Student: The target is Activator of Hsp90 ATPase homologue 1/2-like C-terminal domain-containing protein, from Actinomycetota.

Target sequence: MTVGRSKDAGWMIGVSETVASPVATVWDFMLSQDGLATWLGGDVTLQPEKGAPYETADGTTGEVRGFREHDRVRLTWRPKDRAHESTIQFTVSAKGNKGDKTTLRFHQERLTGPEEREAQRVHWRGVLDTIVHKLGNRD

Starting nanobody, numbered sequentially along its chain: QVQLVESGGGLVQAGGSLRLSCAASGFTISGKFLAWYRQAPGKEREWVAAILPRSGAKKYADSVKGRFTISRDNAKNTVYLQMNSLKPEDTAVYYCYVWLGVDYWGQGTQVTVSA

Predicted starting complex, target first:
């Protein structure tokens, strides 16, 4: 199946999980220092203004492409040792109508081929599982 | 204790230049994420330029590339924004910004570019 390929010749992936927490709780964790260290890298803040750059402690760089509170963050993303830039996004959305569950989704695009796509899928699945574990232990 | 004080704003004709200064106190600017933002009346605040903390790389918004230059003088603990080829759409209050584990903003300096 060619799910990771688009009309724009970019390869993409997505992973998601339901978290037993309200949207605001998941969102606040994702942008906390502990959350950022888990999925983006340490010693960083993200400003909501489009185009604003960031650089993590281990040298990952990029810029904000979208920032909508309680909804999504979209970034360009280049770890220090990578030859090319990709685009990553997380979204949070309410699951059901009780206000107690959230779908947390990571998406990445502009990957160069199926091998990189599989490596990145494994990476983001691991990140997502760690986040879900951390949020489950905060009761 | 932490303070950012902007200066150098004013009225200038289109095509002209201004240099903004941001004098920092209470911390050293070396190795910090430093930026300039601006906000025009009735518009959302926008990012203008930044110096990245580890690489030292300078980044610019598309709307100002080639016209504006961010720099710093560590000895004077001061951040600068050189603004050349100014246009009326550059009219805004300009804010200095630093990240020190929390956000710090200056009070802003007005730049007005007349046609």
């Amino acid at each position: 199946m060619t799910v990771g390929r688009s009309k724009d010749a970019g390869w993409m992936i997505g992973v998601s999980e339901t978290v037993a927490s309200p949207v605001a709780t998941v969102w606040d964790f994702m942008l906390s220092q502990d959350g950022l260290a888990t999925w983006l890298g340490g010693d960083v803040t993200l400003q909501p203004e489009k185009g604003a750059p960031y650089e993590t402690a281990d040298g990952t760089t990029g810029e904000v492409r979208g920032f909508r509170e309680h909804d999504r963050v979209r970034l360009t993303w280049r770890p220090k040792d990578r030859a090319h830039e990709s685009t990553i996004q997380f979204t949070v959305s309410a699951k059901g109508n009780k206000g107690d569950k959230t779908t947390l989704r990571f998406h990445q695009e502009r990957l160069t081929g199926p091998e990189e796509r599989e490596a990145q899928r494994v990476h983001w699945r691991g990140v997502l599982d760690t986040i879900v574990h951390k949020l489950g232990n905060r009761d | 204790q932490v303070q950012l004080v902007e200066s150098g704003g004013g009225l200038v004709q289109a095509g002209g230049s201004l240099r903004l200064s941001c004098a920092a106190s209470g911390f050293t600017i070396s190795g910090k994420f430093l930026a300039w933002y601006r906000q025009a009346p009735g518009k959302e605040r926008e990012w203008v330029a930044a110096i990245l903390p580890r690489s030292g790389a300078k980044k610019y918004a598309d709307s100002v590339k080639g016209r504006f230059t961010i720099s710093r003088d560590n000895a004077k603990n001061t951040v600068y924004l050189q603004m050349n080829s100014l246009k009326p759409e550059d009219t805004a209050v300009y804010y200095c910004y630093v990240w020190l584990g929390v956000d710090y903003w200056g009070q802003g300096t007005q730049v007005t570019v007349s046609a």

All structures and outcomes here come from computational predictions of the interface, not from measurements.

I'm deciding whether to order the R54→F candidate. Does it bind better or worse than the starting design?

Tutor: Better; predicted binding improves. In the binder's CDR2, arginine forms a salt bridge with target D43 and hydrogen bonds to the backbone of D43 and E55. Phenylalanine gives those up, but still lies against target E55, T56 and A57, and its own backbone stays bonded to E55. The binder's P53 also gains contact with E55. A flat ring may suit this surface better than a flexible, charged chain. This candidate becomes the baseline.

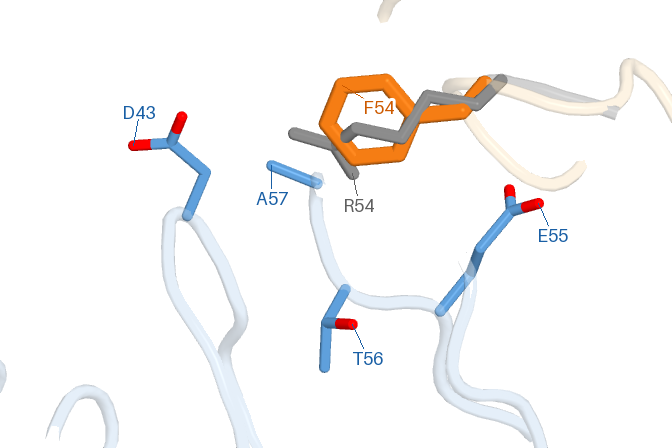
R54→F is shown with the old side chain in gray, the new one in orange, and target D43, E55, T56 and A57 in blue. Each close-up shows one of several predicted models, with close polar atoms joined by dashes; a bond that most other predictions lack is treated as absent in the text.

Student: How would you characterise the effect of D103→N?

Tutor: Neutral: predicted binding is essentially unaltered. Both aspartate and asparagine at this CDR3 position hydrogen bond to target Q47, which suggests the charge is dispensable. Elsewhere, binder Y97 settles against Q47, while binder P53 loses touch with target E55. The baseline keeps D103.

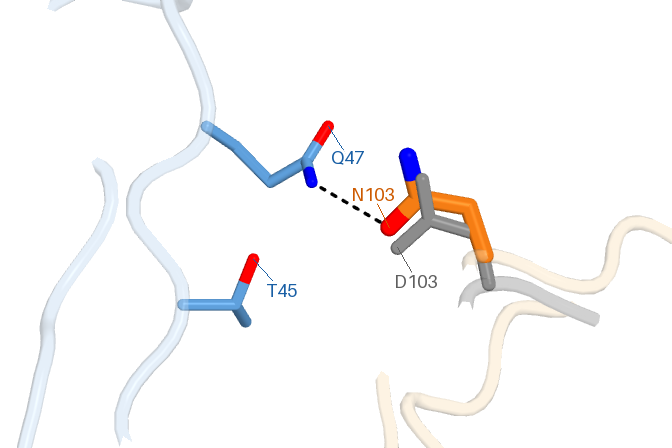
D103→N is shown beside target T45 and Q47.

Student: Is the Y97→N candidate a stronger binder than the baseline?

Tutor: No, it is predicted to be far weaker. The tyrosine, in CDR3, hydrogen bonds to target Q47. With asparagine, the binder cannot be placed reliably, so its contacts are unknown. Asparagine can form hydrogen bonds too, but may be too short to stand in for the ring.

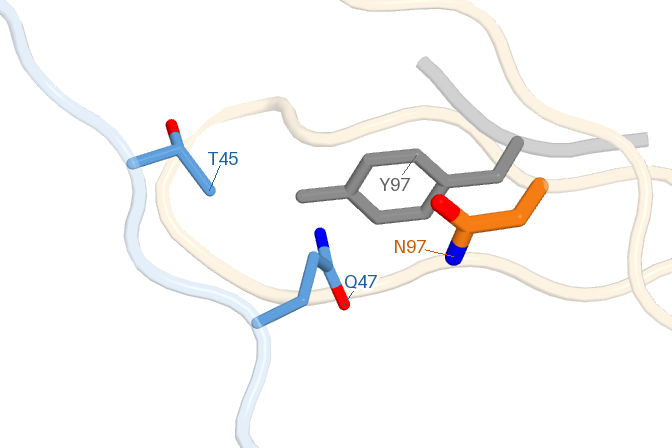
Y97→N appears with target T45 and Q47.

Student: What happens when the binder carries F33→H?

Tutor: Binding is expected to improve. Phenylalanine in CDR1 touches target P53, whereas histidine touches target T45. Binder F54 gains contact with target D43 and binder Y97 rests against target Q47, although binder P53 leaves target E55. The smaller, more polar ring may let its neighbours seat better. H33 joins F54 in the baseline.

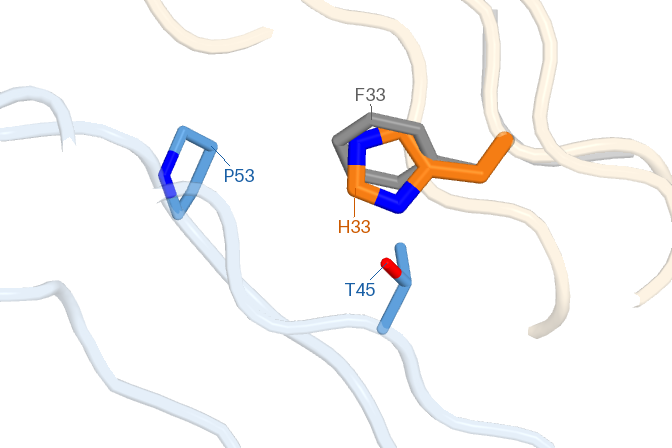
F33→H is drawn with target T45 and P53.

Student: Which better describes the L100→D candidate, a stronger binder than the baseline or a weaker one?

Tutor: A stronger binder, as modelled. Neither leucine nor aspartate at this CDR3 position makes a lasting contact with the target, so the contacts don't explain the gain. The baseline now carries H33, F54 and D100.

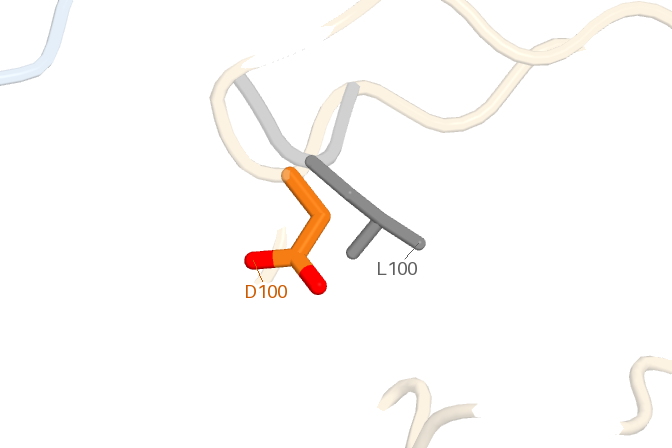
L100→D is shown with no target residue close enough to draw.

Student: If I order L52→S, should I expect better or worse binding?

Tutor: Much worse; predicted binding drops sharply. This CDR2 leucine rests against target P53 and E55, and the serine candidate has no dependable placement. A small, polar side chain probably cannot replace leucine's nonpolar cover over the proline ring. L52 stays.

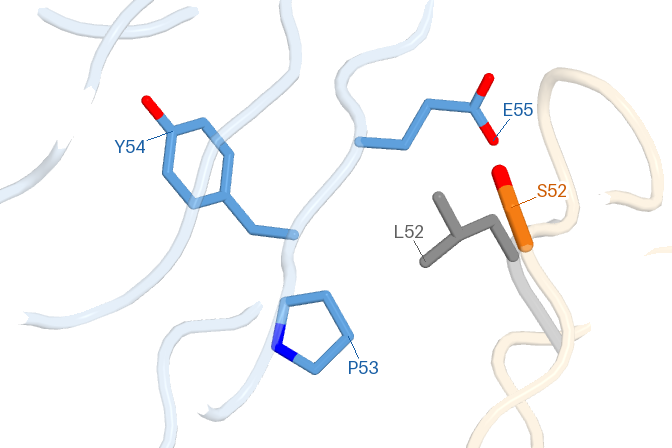
L52→S is laid onto the earlier design's pose, beside target P53, Y54 and E55.

Student: Characterise the effect of L52→M.

Tutor: Neutral: computed binding is about the same. Methionine preserves leucine's contacts with target P53 and E55 and also reaches Y54. Being nonpolar and similar in size, it plausibly does the same job. The added contact brings no clear benefit, so the baseline keeps leucine.

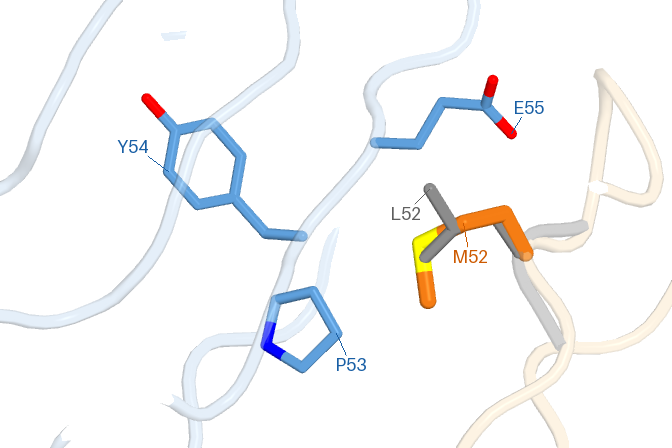
L52→M appears with target P53, Y54 and E55.

Student: Does S55→V make a stronger binder than the baseline?

Tutor: No, a far weaker one in the prediction. This CDR2 serine hydrogen bonds to target E55 through both its backbone and its hydroxyl. Valine keeps no consistent target contact, and the backbone bond from binder F54 to E55 disappears too. A branched side chain with no hydroxyl seems to disturb how the loop holds the glutamate.

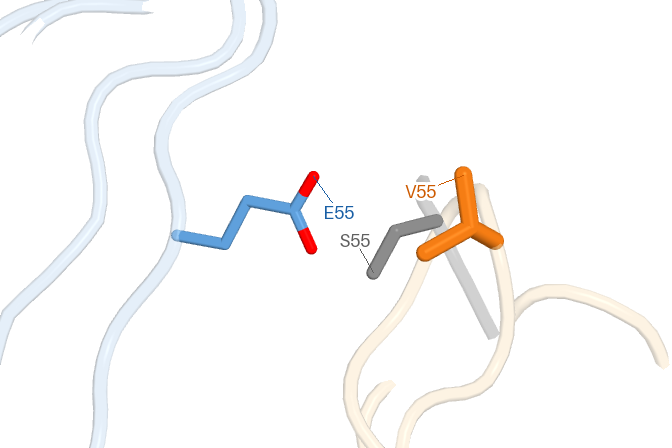
S55→V is shown beside target E55.

Student: What happens to binding with W99→I?

Tutor: It is predicted to deteriorate severely. The CDR3 tryptophan spreads across target Q33, D43, V44 and T45. With isoleucine, no trustworthy arrangement of the complex emerges. Being hydrophobic is apparently not enough here without the breadth of the double ring.

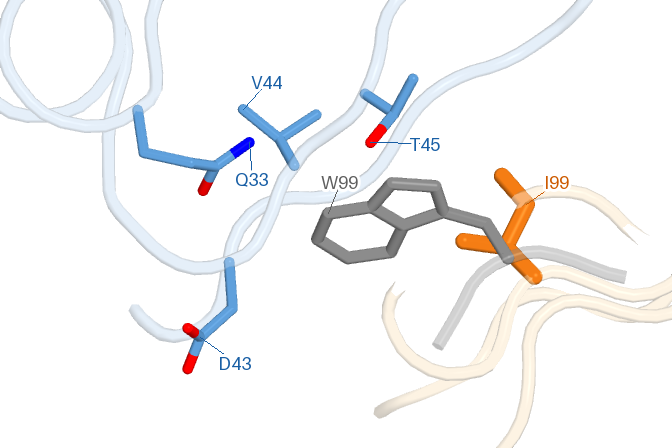
W99→I is drawn with target Q33, D43, V44 and T45.

Student: Is the L52→Y candidate better described as stronger or weaker than the baseline?

Tutor: Far weaker, as modelled. Leucine fits against target P53 and E55, but with tyrosine the binder's position is uncertain. The large, rigid ring may not fit a space that accepts flexible methionine.

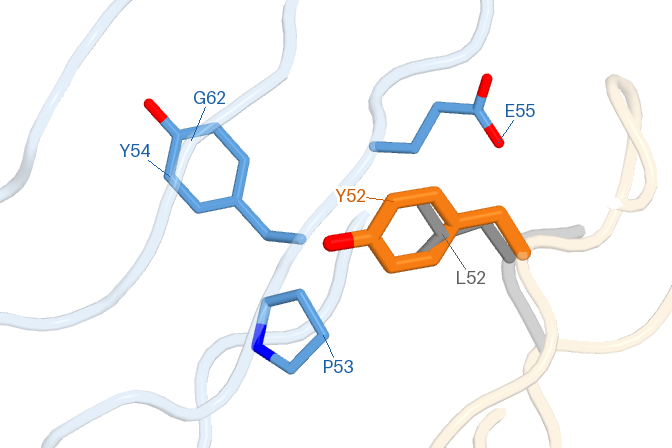
L52→Y is laid onto the earlier design's pose, near target P53, Y54, E55 and G62.

Student: Suppose I order L52→A. Does it bind better or worse?

Tutor: Much worse; computed binding falls steeply. This candidate has no reliable placement from which to read contacts. Alanine is nonpolar but probably too short to cover target P53 and E55 as leucine does, which suggests that serine's trouble is not polarity alone.

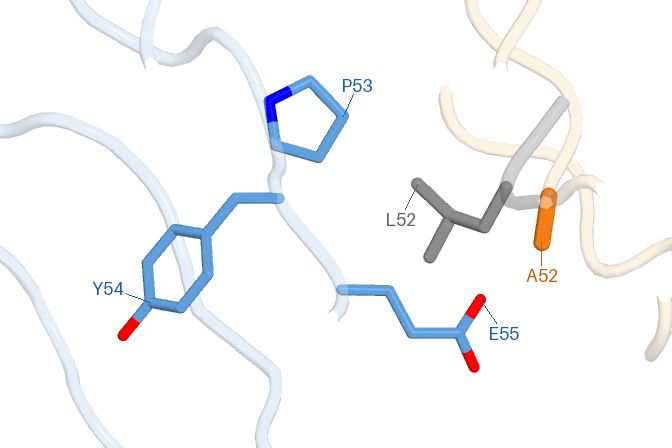
L52→A is overlaid on the earlier design's pose, with target P53, Y54 and E55.

Student: How would you describe the effect of S55→E?

Tutor: Unfavourable: predicted binding suffers. The binder's new glutamate touches target E55 and keeps the backbone hydrogen bond to it, but the hydroxyl's bond is gone and two negative charges now sit close together. Both changes probably hurt, while the surviving backbone bond may explain why the loss is smaller than with valine. S55 stays.

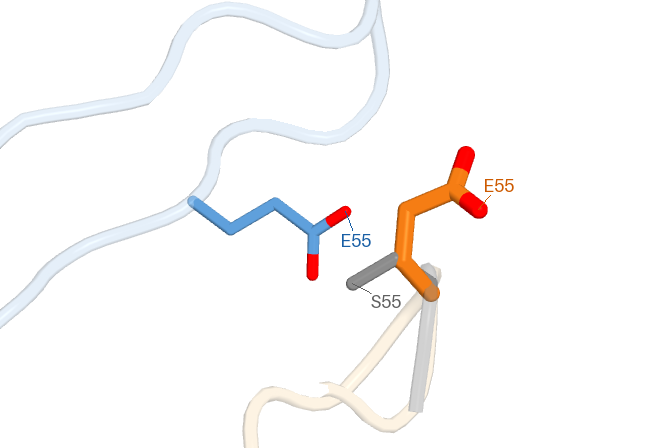
The binder's S55→E mutation is shown beside the target's E55.

Student: Is the Y97→W candidate stronger than the baseline?

Tutor: No, it is predicted to be about equivalent. In the current baseline, tyrosine hydrogen bonds to target T45 and Q47 and lies against Q47. Tryptophan touches both without those bonds. Taken with the asparagine result, this suggests that a large aromatic surface matters more here than the hydroxyl. The baseline keeps Y97.

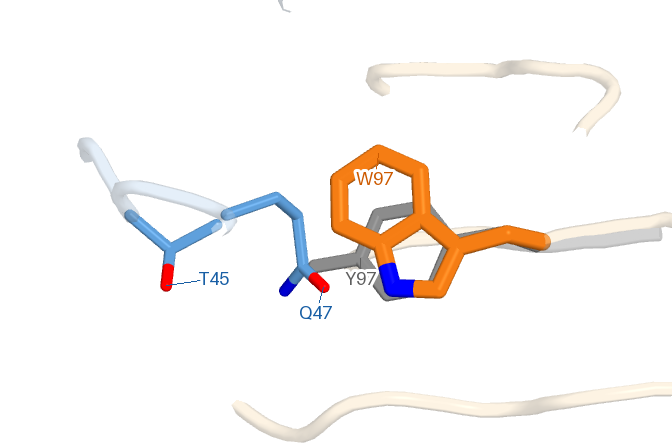
Y97→W appears with target T45 and Q47.

Student: What happens when the binder carries A50→F?

Tutor: Binding is expected to deteriorate greatly. Both residues at this CDR2 position touch target P53, but with phenylalanine, binder R45 loses its salt bridge to target E49, binder Y37 leaves E49, and binder Y97 no longer rests against target Q47. New contacts appear, with binder H33 meeting target T45 and Y37 hydrogen bonding to Q47, yet they don't compensate. The bulky ring probably pushes the binder out of register.

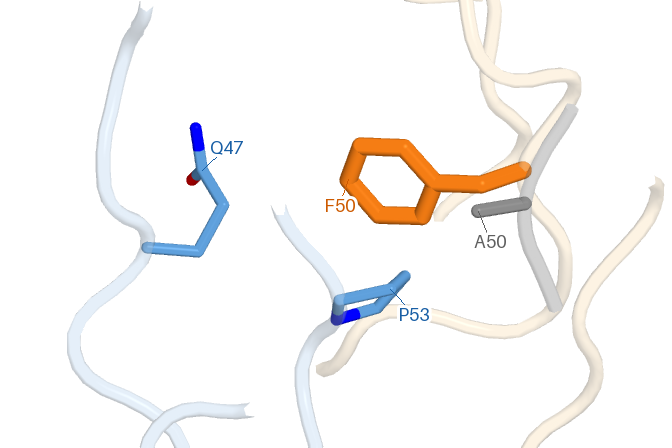
A50→F is drawn with target Q47 and P53.

Student: Which describes the W99→V candidate, stronger or weaker?

Tutor: Much weaker, by prediction. Where tryptophan spans target Q33, D43, V44 and T45, valine reaches only T45. As with isoleucine, the side chain appears too small for the patch.

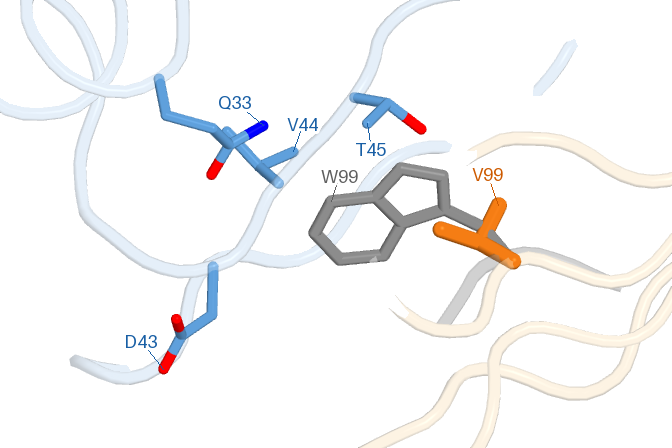
W99→V is shown with target Q33, D43, V44 and T45.

Student: I'm considering ordering L52→R. Is it better or worse than the baseline?

Tutor: Far worse; modelled binding drops heavily. Arginine hydrogen bonds to the backbone of target Y54 and G62 and touches E55 and T61, but it gives up leucine's contact with target P53. New polar bonds apparently cannot make up for a close, nonpolar fit on that proline.

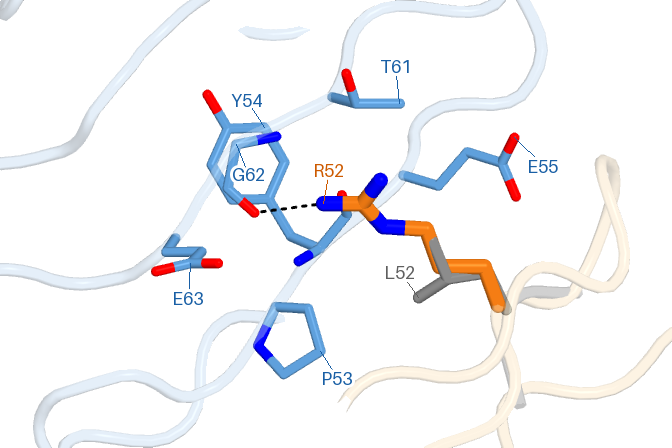
L52→R appears among target P53, Y54, E55, T61, G62 and E63.

Student: Characterise the effect of W99→H.

Tutor: Strongly unfavourable: predicted binding suffers badly. Histidine retains contact with target T45 but loses Q33, D43 and V44. It is aromatic, yet it seems to lack tryptophan's reach, much as valine and isoleucine do. W99 stays.

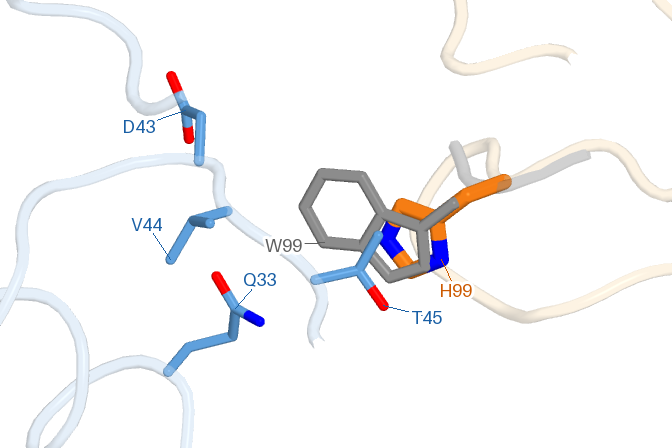
W99→H is drawn beside target Q33, D43, V44 and T45.

Student: Which design is best overall?

Tutor: The one carrying R54→F, F33→H and L100→D. It is predicted to bind far better than the starting nanobody, and its interface is modelled with confidence.

Final sequence: QVQLVESGGGLVQAGGSLRLSCAASGFTISGKHLAWYRQAPGKEREWVAAILPFSGAKKYADSVKGRFTISRDNAKNTVYLQMNSLKPEDTAVYYCYVWDGVDYWGQGTQVTVSA

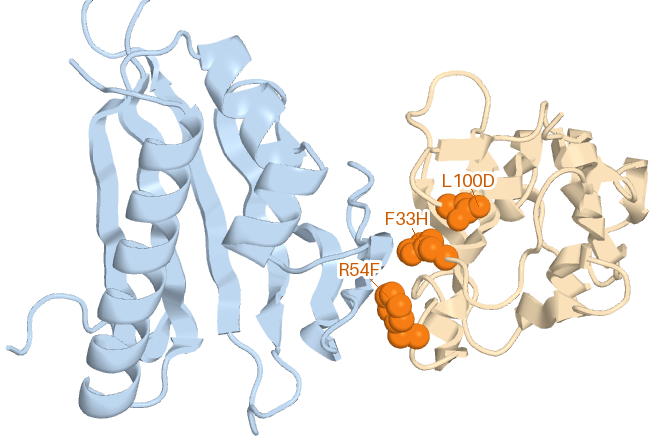
The whole final complex is shown with the target in pale blue, the binder in pale orange, and the side chains that differ from the start as orange spheres.

Student: So what does this target want from a binder?

Tutor: The predictions favour a close fit along the target strand that carries P53 and E55. Binder W47, A50, L52 and K59 gather around that proline, with a small side chain preferred at 50 and a medium, nonpolar one, leucine or methionine, at 52. Binder F54 and S55 hold target E55, with phenylalanine preferred to arginine at 54 and serine's small, hydrogen-bonding side chain favoured at 55.

In CDR3, they favour a broad tryptophan at 99 over target Q33 and D43 to T45, a large aromatic at 97 against T45 and Q47, and either aspartate or asparagine at 103. The binder's framework adds Y37 and R45 against target E49, though no mutation tests them directly. Binder H33 and D100 are also favoured, although neither keeps a steady target contact in the final design.

The predictions argue against bulk at binder position 50, against tiny, bulky aromatic or positively charged residues at 52, against valine or a negative charge at 55, and against shrinking the aromatic side chains at 97 and 99.